# Nanobody swaps against ribosomal protein bL21

Target, large ribosomal subunit protein bL21: MYAVIKTGGKQYRVEVGNKLKVETLPAEVGSDIQLDQVLMIADGEAISAGAPLLDQAKVSATVVSHGRHDKIRIFKMRRRKHYRKQQGHRQNYTEIQITGISA

Starting nanobody: QVQLQESGGGLVQAGGSLRLSCAASGGTDSITVMGWFRQAPGKEREFVAASIWKYGISYYADSVRGRFTISRDNAKNTVYLEMNSLKPEDTAVYYCAAGTSEYPDPKEEEGYDFWGQGTQVTVSS

Co-folded model of the target and the binder:
């Protein structure tokens, strides 16, 4: 049994117990979340597909970790005092473990 | 500036259902998270549920998981809390909150910038 979910603009095929890295989610490590954008669920040959989403389907997960590259925190105000920082960098990924798939 | 208006509270018997609404207006383009908190008499305000629509995820407190569903109106910056299988322990003033952080902390009150005035939910046994 697996589901296809969408988060952060990407699709992922998941099964209960899978750990996967997704686009960064604003969730603390250890949190339980529900992924609301489920595109399909397959249970053997029984396939349920959304148009485009399965509205009643839920995929539950636990946040395992966040991975980040070294954030470029530039406080280079010395030579050009007209700017102090450019930030828009966020964590590169969130690792989640799938805990449930239900329709 | 953002203004939040809750509605839908009331008196209901245990096992019953209510649907709360929270409509956001004014400056709503910056909202990244909307959530519900509740405060029972003599207790601290606690997290109930949140929708982080930029990321398509919902959070629920353990005490309401499986009974409450947070959802949103696709046209109106409105969030709903459908409360089913209500228990007397769910009696509280329910507050809607909205936050604008790019990295919201949906379980913490500090993650929200705007608050409604609350709506009373009373569950009788």
């Amino acid at each position: 049994m697996y589901a296809v979910i969408k988060t952060g603009g990407k699709q992922y095929r998941v099964e209960v117990g899978n750990k996967l890295k997704v686009e960064t989610l604003p969730a603390e490590v250890g949190s339980d979340i529900q992924l609301d954008q489920v595109l399909m669920i397959a249970d053997g040959e029984a396939i349920s597909a959304g148009a485009p989403l399965l509205d009643q389907a839920k995929v539950s997960a636990t946040v395992v970790s966040h991975g980040r590259h070294d954030k470029i925190r530039i406080f280079k105000m010395r030579r050009r005092k007209h700017y102090r920082k450019q930030q828009g960098h966020r964590q590169n990924y969130t690792e989640i473990q799938i805990t449930g798939i239900s329709a | 500036q953002v203004q939040l208006q809750e509605s839908g509270g009331g008196l209901v018997q245990a096992g019953g259902s209510l649907r709360l609404s929270c409509a956001a207006s004014g400056g709503t383009d910056s909202i990244t998270v909307m959530g519900w908190f509740r405060q029972a008499p003599g207790k601290e305000r606690e997290f109930v549920a949140a929708s982080i629509w930029k990321y398509g995820i919902s959070y629920y407190a353990d005490s309401v998981r499986g009974r409450f569903t947070i959802s949103r109106d696709n046209a109106k910056n409105t969030v709903y809390l459908e409360m089913n299988s209500l228990k007397p322990e769910d009696t509280a003033v329910y507050y809607c909150a909205a936050g604008t952080s790019e990295y919201p902390d949906p379980k913490e009150e500090e993650g929200y910038d705007f608050w409604g005035q609350g709506t009373q939910v009373t569950v009788s046994s």

The target site comprised strand residues Lys6, Thr7 and Ser31 to Leu35, with loop residues Gly8, Glu23 to Glu28, Asp36 and Gln37. Numbering ran sequentially along each chain, not by an antibody scheme. All structures and binding outcomes here were computed, not measured.

## Asparagine in place of Ser58, alanine in place of Pro104, tyrosine in place of Glu108

Ser58 lay in CDR2 and the others in CDR3. The starting nanobody could not be placed reliably, so their contacts were unknown. With these swaps introduced, binding was predicted to improve.

Asn58 paired backbones with target Gln34 and hydrogen-bonded to Gln34 and Asp36. Tyr108 packed against and hydrogen-bonded to target Glu28, while Ala104 grazed target Pro26. Removing a negative charge near Glu28 may have helped, though no swap was isolated. This became the working design.

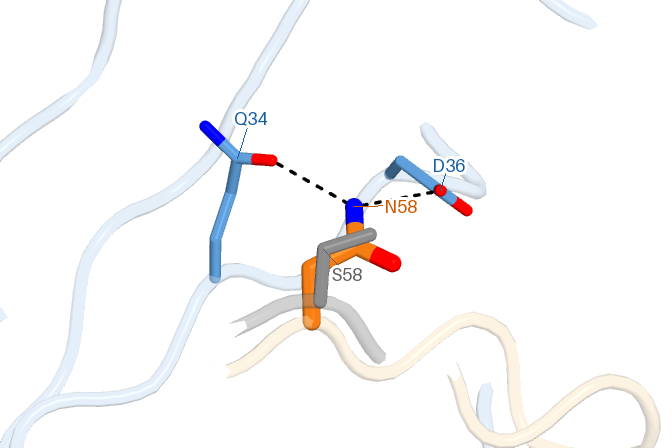
Asparagine (orange) in place of Ser58 (gray), with target Gln34 and Asp36 (blue). Here and below, any dashes link polar atoms that lie close in one sampled model; the text follows the consensus of the predictions, so the two can differ.

## Methionine in place of Tyr55

In CDR2, Tyr55 touched target Gly8 and made a backbone hydrogen bond to Thr7. With methionine in place, the modelled nanobody plausibly bound better. Met55 kept the bond and lay against target Glu23 and Leu25, although Asn58 stopped packing against target Gln34. A flexible, nonpolar chain perhaps suited this patch better than a ring. The swap was kept.

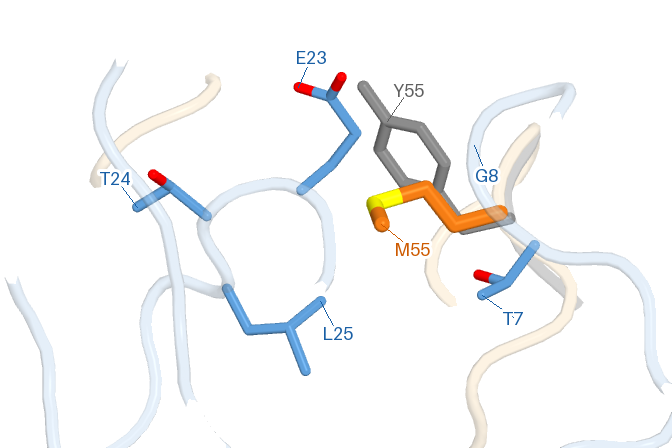
Methionine in place of Tyr55, with target Thr7, Gly8, Glu23 and Leu25.

## Glutamine in place of Ile57

Ile57 of CDR2 rested against target Leu25, Ile33 and Leu35. Versus the working design, this candidate was predicted to be a far weaker binder. It had no reliable placement, probably because a polar amide suited that hydrophobic patch poorly. Ile57 stayed.

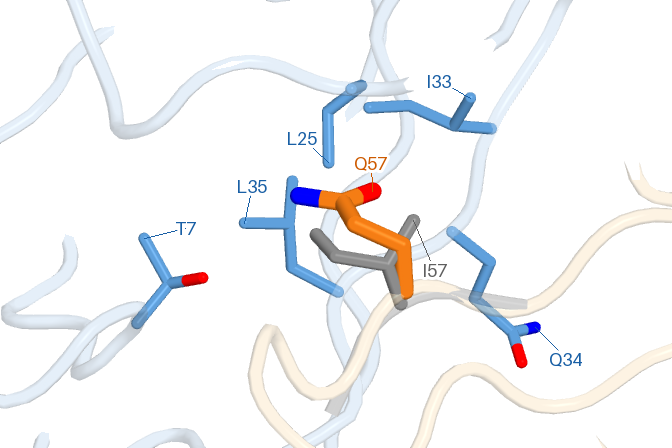
Glutamine in place of Ile57, overlaid on the earlier pose, with target Leu25, Ile33 and Leu35.

## Leucine in place of Asn58

Asn58 hydrogen-bonded to target Gln34 and Asp36. The prediction flagged little change in affinity. Leu58 kept the backbone pairing and packed against target Gln34, Asp36 and Lys58. Binder Tyr60 lost its hydrogen bond to Gln34, and binder Arg72 its salt bridge to Asp36. New packing may have offset the polar losses. Asn58 stayed.

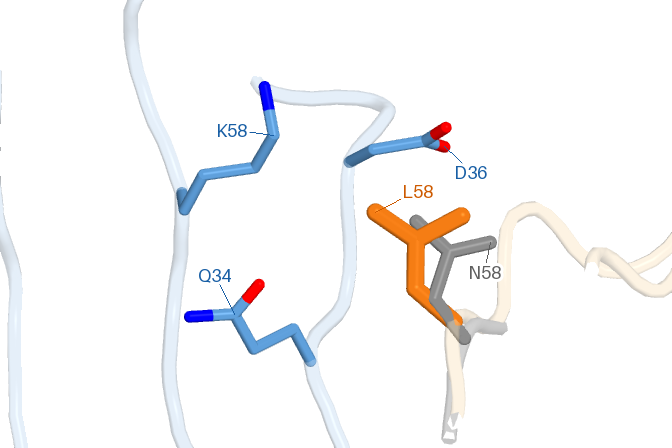
Leucine in place of Asn58, with target Gln34, Asp36 and Lys58.

## Lysine in place of Tyr103

Tyr103 of CDR3 only brushed target Pro26. With lysine introduced, computed binding improved. Lys103 touched Pro26 just as lightly, so contacts did not explain the gain, though positive charge might have suited this acidic site. The swap was carried forward.

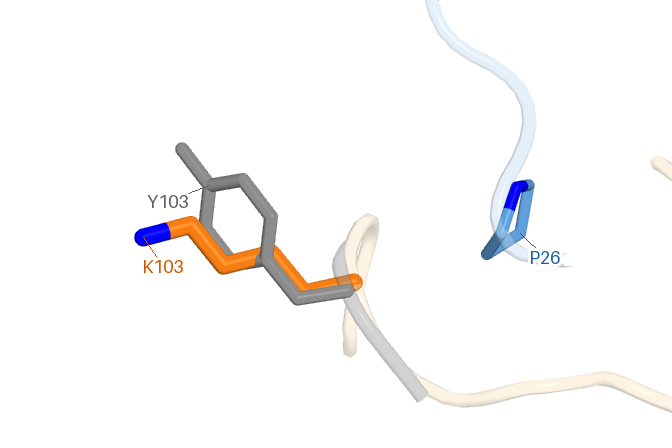
Lysine in place of Tyr103, with target Pro26.

## Phenylalanine in place of Thr32, valine in place of Ile57

Thr32 of CDR1 had no lasting contact, while Ile57 met target Leu25, Ile33 and Leu35. With both swaps in place, the modelled nanobody plausibly bound better.

Phe32 reached target Pro26, Val57 retained Leu25 and Ile33, and binder Asp105 gained a hydrogen bond to the backbone of target Glu28. Aromatic rings often pack well against proline, but neither swap could be credited alone. Both were kept.

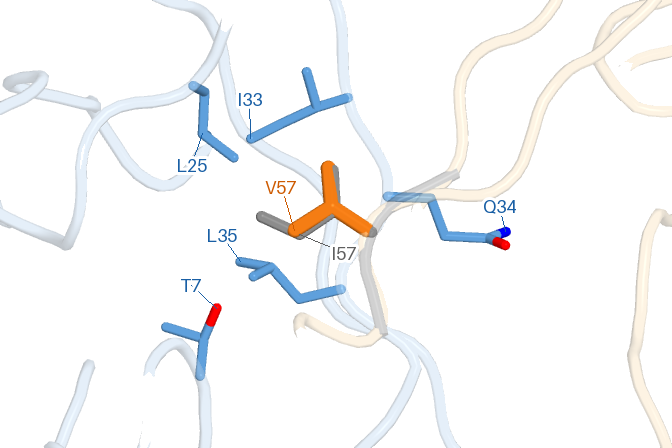
Valine in place of Ile57, with target Leu25, Ile33 and Leu35.

## Valine in place of Tyr59

Tyr59 of CDR2 lay against target Ala27 and Ile33. Versus the working design, this candidate was predicted to bind about equally well. Val59 only skimmed target Asp32 and Ile33, but binder Met55, Asn58 and Asp105 gained packing against target Gly8, Gln34 and Pro26, respectively, perhaps compensating. Tyr59 stayed.

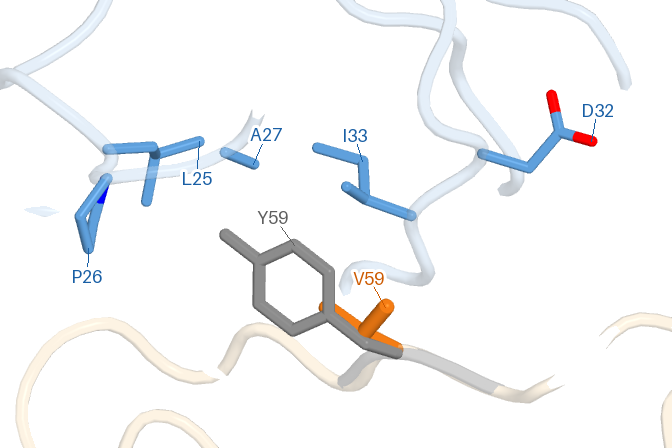
Valine in place of Tyr59, with target Ala27, Asp32 and Ile33.

## Phenylalanine in place of Gly56, lysine in place of Val57, asparagine in place of Lys107

In CDR2, Gly56 paired backbones with target Asp36, and Val57 touched target Leu25 and Ile33. Lys107 of CDR3 hydrogen-bonded to target Ser31. The prediction flagged a large affinity loss, and no dependable pose emerged. A charge in the hydrophobic patch was one possible cause, untested alone. The swaps were dropped.

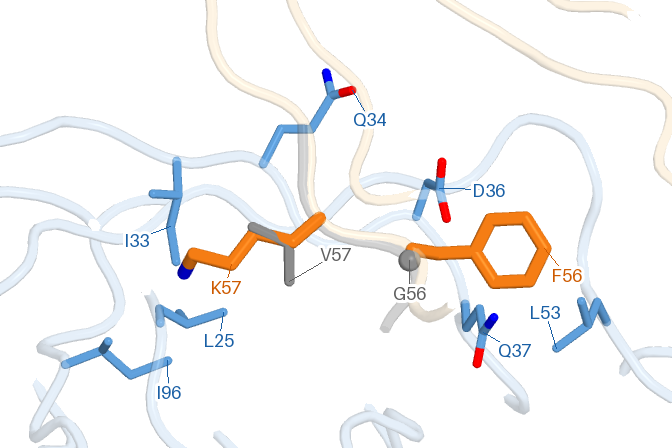
Phenylalanine and lysine in place of Gly56 and Val57, overlaid on the earlier pose, with target Leu25, Ile33 and Asp36.

## Glycine in place of Ala104

Ala104 grazed target Pro26. With glycine introduced, binding was expected to stay about the same. The faint contact persisted, suggesting that the methyl group contributed little. Ala104 stayed.

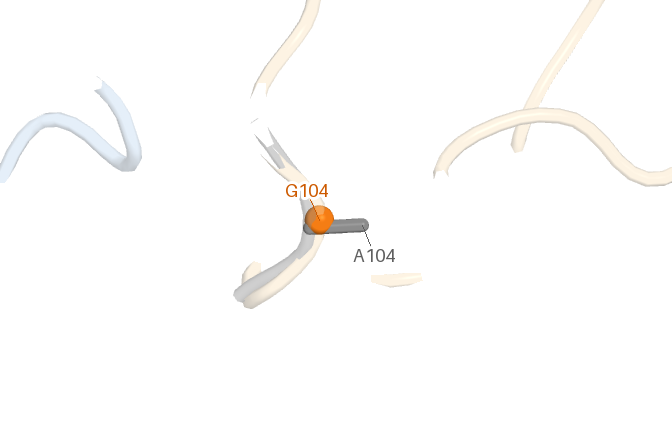
Glycine in place of Ala104, with no target residue near enough to draw.

## Tyrosine in place of both Met55 and Lys103

Met55 lay against target Glu23 and Leu25, and Lys103 brushed target Pro26. With the tyrosines restored, the modelled nanobody plausibly bound far worse. Tyr55 kept the Thr7 bond and Leu25 contact but traded target Glu23 for Gly8, while Tyr103 reached target Gln87. The loss agreed with the earlier single swaps at these positions, and the candidate was dropped.

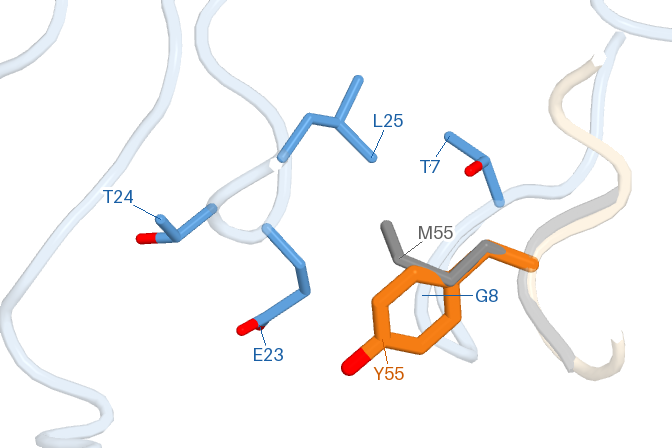
Tyrosine in place of Met55, with target Thr7, Gly8, Glu23 and Leu25.

## Lysine in place of Gly56, serine in place of Tyr59, arginine in place of Lys103

Gly56 bonded to target Asp36, Tyr59 covered target Ala27 and Ile33, and Lys103 grazed target Pro26. Versus the working design, this candidate was predicted to be far weaker. It could not be placed reliably and was dropped. Both candidates replacing Gly56 had lost their pose, hinting that glycine's size or flexibility mattered, though each carried other swaps.

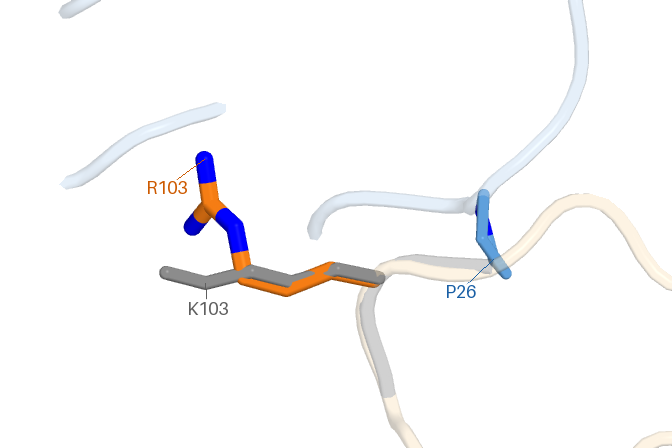
Arginine in place of Lys103, overlaid on the earlier pose, with target Pro26.

## Tyrosine in place of Asn58

Asn58 hydrogen-bonded to target Gln34 and Asp36. This swap was flagged for a large predicted affinity loss. Tyr58 packed against both, keeping the backbone pairing and an Asp36 bond but losing the other Gln34 bond. Leucine had lost that bond without penalty, so ring bulk seemed a likelier cause. Asn58 stayed.

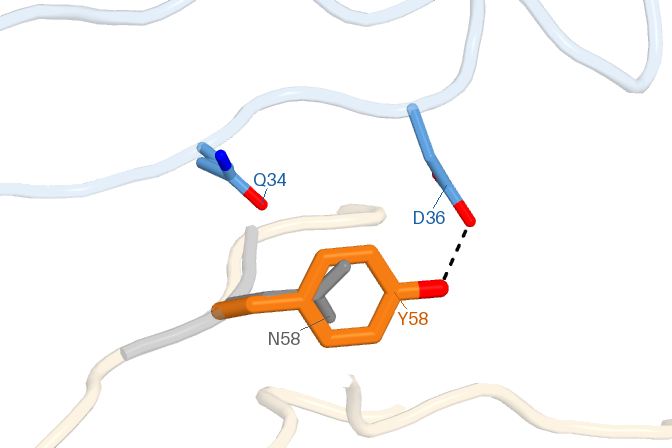
Tyrosine in place of Asn58, with target Gln34 and Asp36.

## Asparagine in place of Asp105

Asp105 of CDR3 touched target Ala27 and bonded to the backbone of target Glu28, near its like charge. With asparagine introduced, computed binding stayed about the same. Asn105 only skimmed target Pro26 to Glu28, and binder Lys107 lost its bond to target Ser31. Reduced repulsion may have balanced the lost contacts. Asp105 stayed.

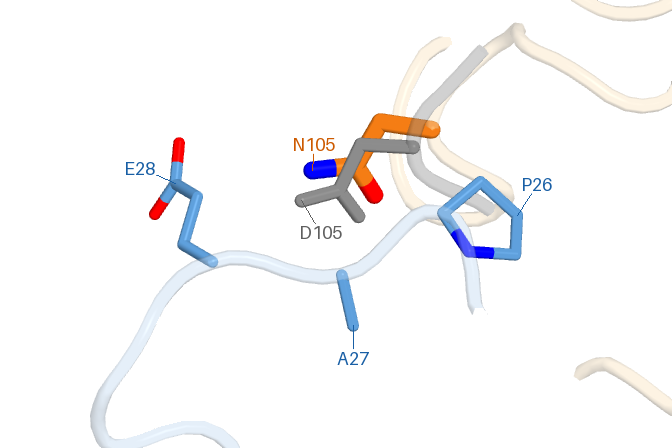
Asparagine in place of Asp105, with target Pro26, Ala27 and Glu28.

## Phenylalanine in place of both Val57 and Pro106

Val57 met target Leu25 and Ile33, and Pro106 of CDR3 met target Pro26. With both swaps in place, the modelled nanobody plausibly bound far worse.

Phe57 additionally reached target Thr7, Val22, Leu35 and Ile96, and Phe106 added target Ala27. However, binder Asp105, Lys107 and Tyr108 lost their hydrogen bonds to the target. The added bulk perhaps displaced CDR3. Neither swap was kept.

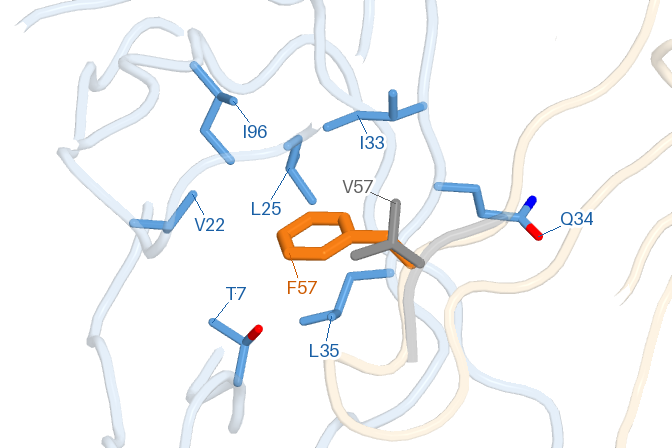
Phenylalanine in place of Val57, with target Val22, Leu25, Ile33, Leu35 and Ile96.

## Leucine in place of Met55, serine in place of Asn58, aspartate in place of Lys103

Met55 touched target Glu23 and Leu25, Asn58 bonded to target Gln34 and Asp36, and Lys103 brushed target Pro26. Versus the working design, this candidate was predicted to be far weaker.

Leu55 and Asp103 kept similar contacts, while Ser58 lost the side-chain bond to Gln34. Binder Trp53 gained a backbone bond to target Gln37, but binder Phe32, Tyr60 and Arg72 lost interactions with target Pro26, Gln34 and Asp36, respectively. Those losses or the added negative charge could have been responsible. The candidate was dropped.

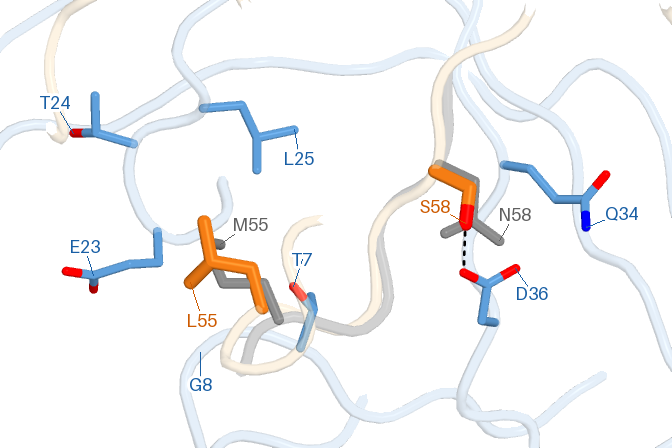
Leucine and serine in place of Met55 and Asn58, with target Glu23, Leu25, Gln34 and Asp36.

## Glutamate in place of Lys103, tyrosine in place of Asp105, glycine in place of Pro106

These CDR3 residues lay along target Pro26 to Glu28. The prediction flagged an affinity loss. Glu103 reached target Gln87 and Tyr105 covered Pro26 to Glu28, but Gly106 only grazed Pro26. The bonds to the target's Glu28 backbone and Ser31 disappeared, perhaps reflecting a looser loop. No swap was isolated or kept.

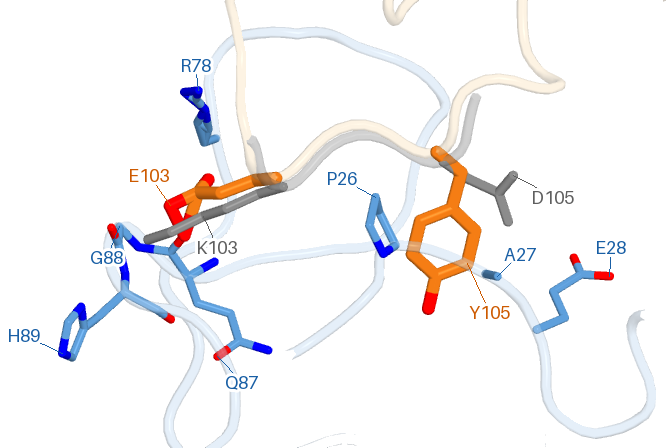
Tyrosine and glutamate in place of Asp105 and Lys103, with the old binder overlaid on the new pose near target Pro26, Glu28 and Gln87.

## Phenylalanine in place of Tyr59

Tyr59 rested against target Ala27 and Ile33. With phenylalanine introduced, binding was predicted to improve. Phe59 had the same partners, so contacts alone did not explain the gain. Shedding the hydroxyl may have suited this nonpolar surface. The swap was kept.

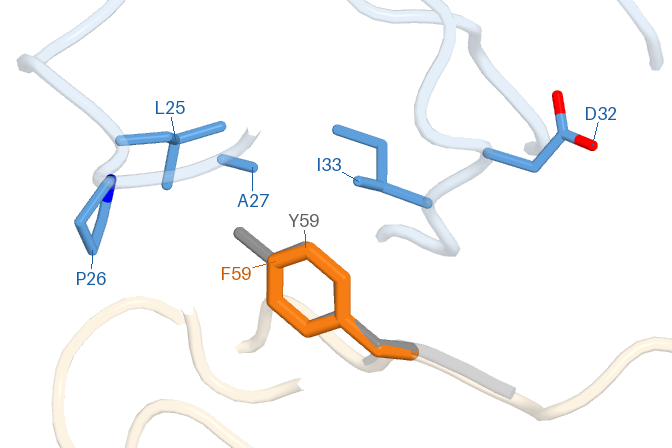
Phenylalanine in place of Tyr59, with target Ala27 and Ile33.

## The resulting design

The Phe59 candidate was the best overall, with a confidently modelled interface and far better predicted binding than the start. It carried Phe32, Met55, Val57, Asn58, Phe59, Lys103, Ala104 and Tyr108.

Final nanobody: QVQLQESGGGLVQAGGSLRLSCAASGGTDSIFVMGWFRQAPGKEREFVAASIWKMGVNFYADSVRGRFTISRDNAKNTVYLEMNSLKPEDTAVYYCAAGTSEKADPKYEEGYDFWGQGTQVTVSS

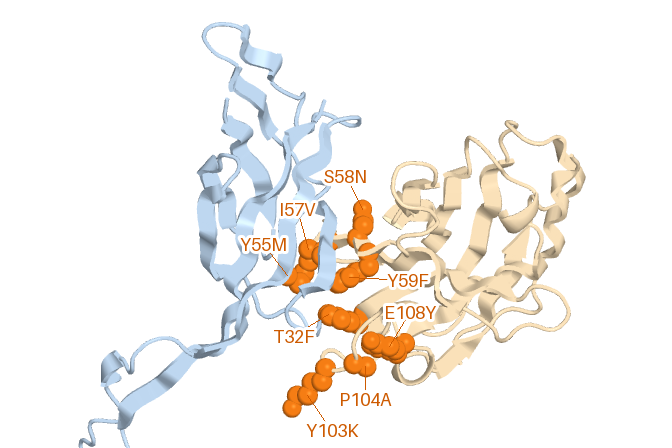
The final complex, with the target pale blue, the binder pale orange and changed side chains as orange spheres.

## What bL21 wanted from a binder

The predictions favored a CDR2 whose backbone bonded to target Thr7, Asp36 and Gln34 through Met55, Gly56 and Asn58, with leucine tolerated at 58. They favored a modest aliphatic residue at 57 against target Leu25 and Ile33, and phenylalanine at 59 against Ala27 and Ile33. Framework Tyr60 added a hydrogen bond to target Gln34, and framework Arg65 a salt bridge to target Asp32.

In the favored design, Phe32 and Pro106 packed against target Pro26, Asp105 and Tyr108 bonded to target Glu28, and Lys107 bonded to target Ser31. Lysine was preferred to tyrosine at 103 despite scant contact.

The predictions argued against tyrosine at binder positions 55 and 58 and glutamine at 57. Less certainly, since those swaps came in groups, they disfavored replacing Gly56 or Pro106, charge or bulk at 57, and acids at 103. Extra packing was no advantage when it came with the loss of CDR3's hydrogen bonds.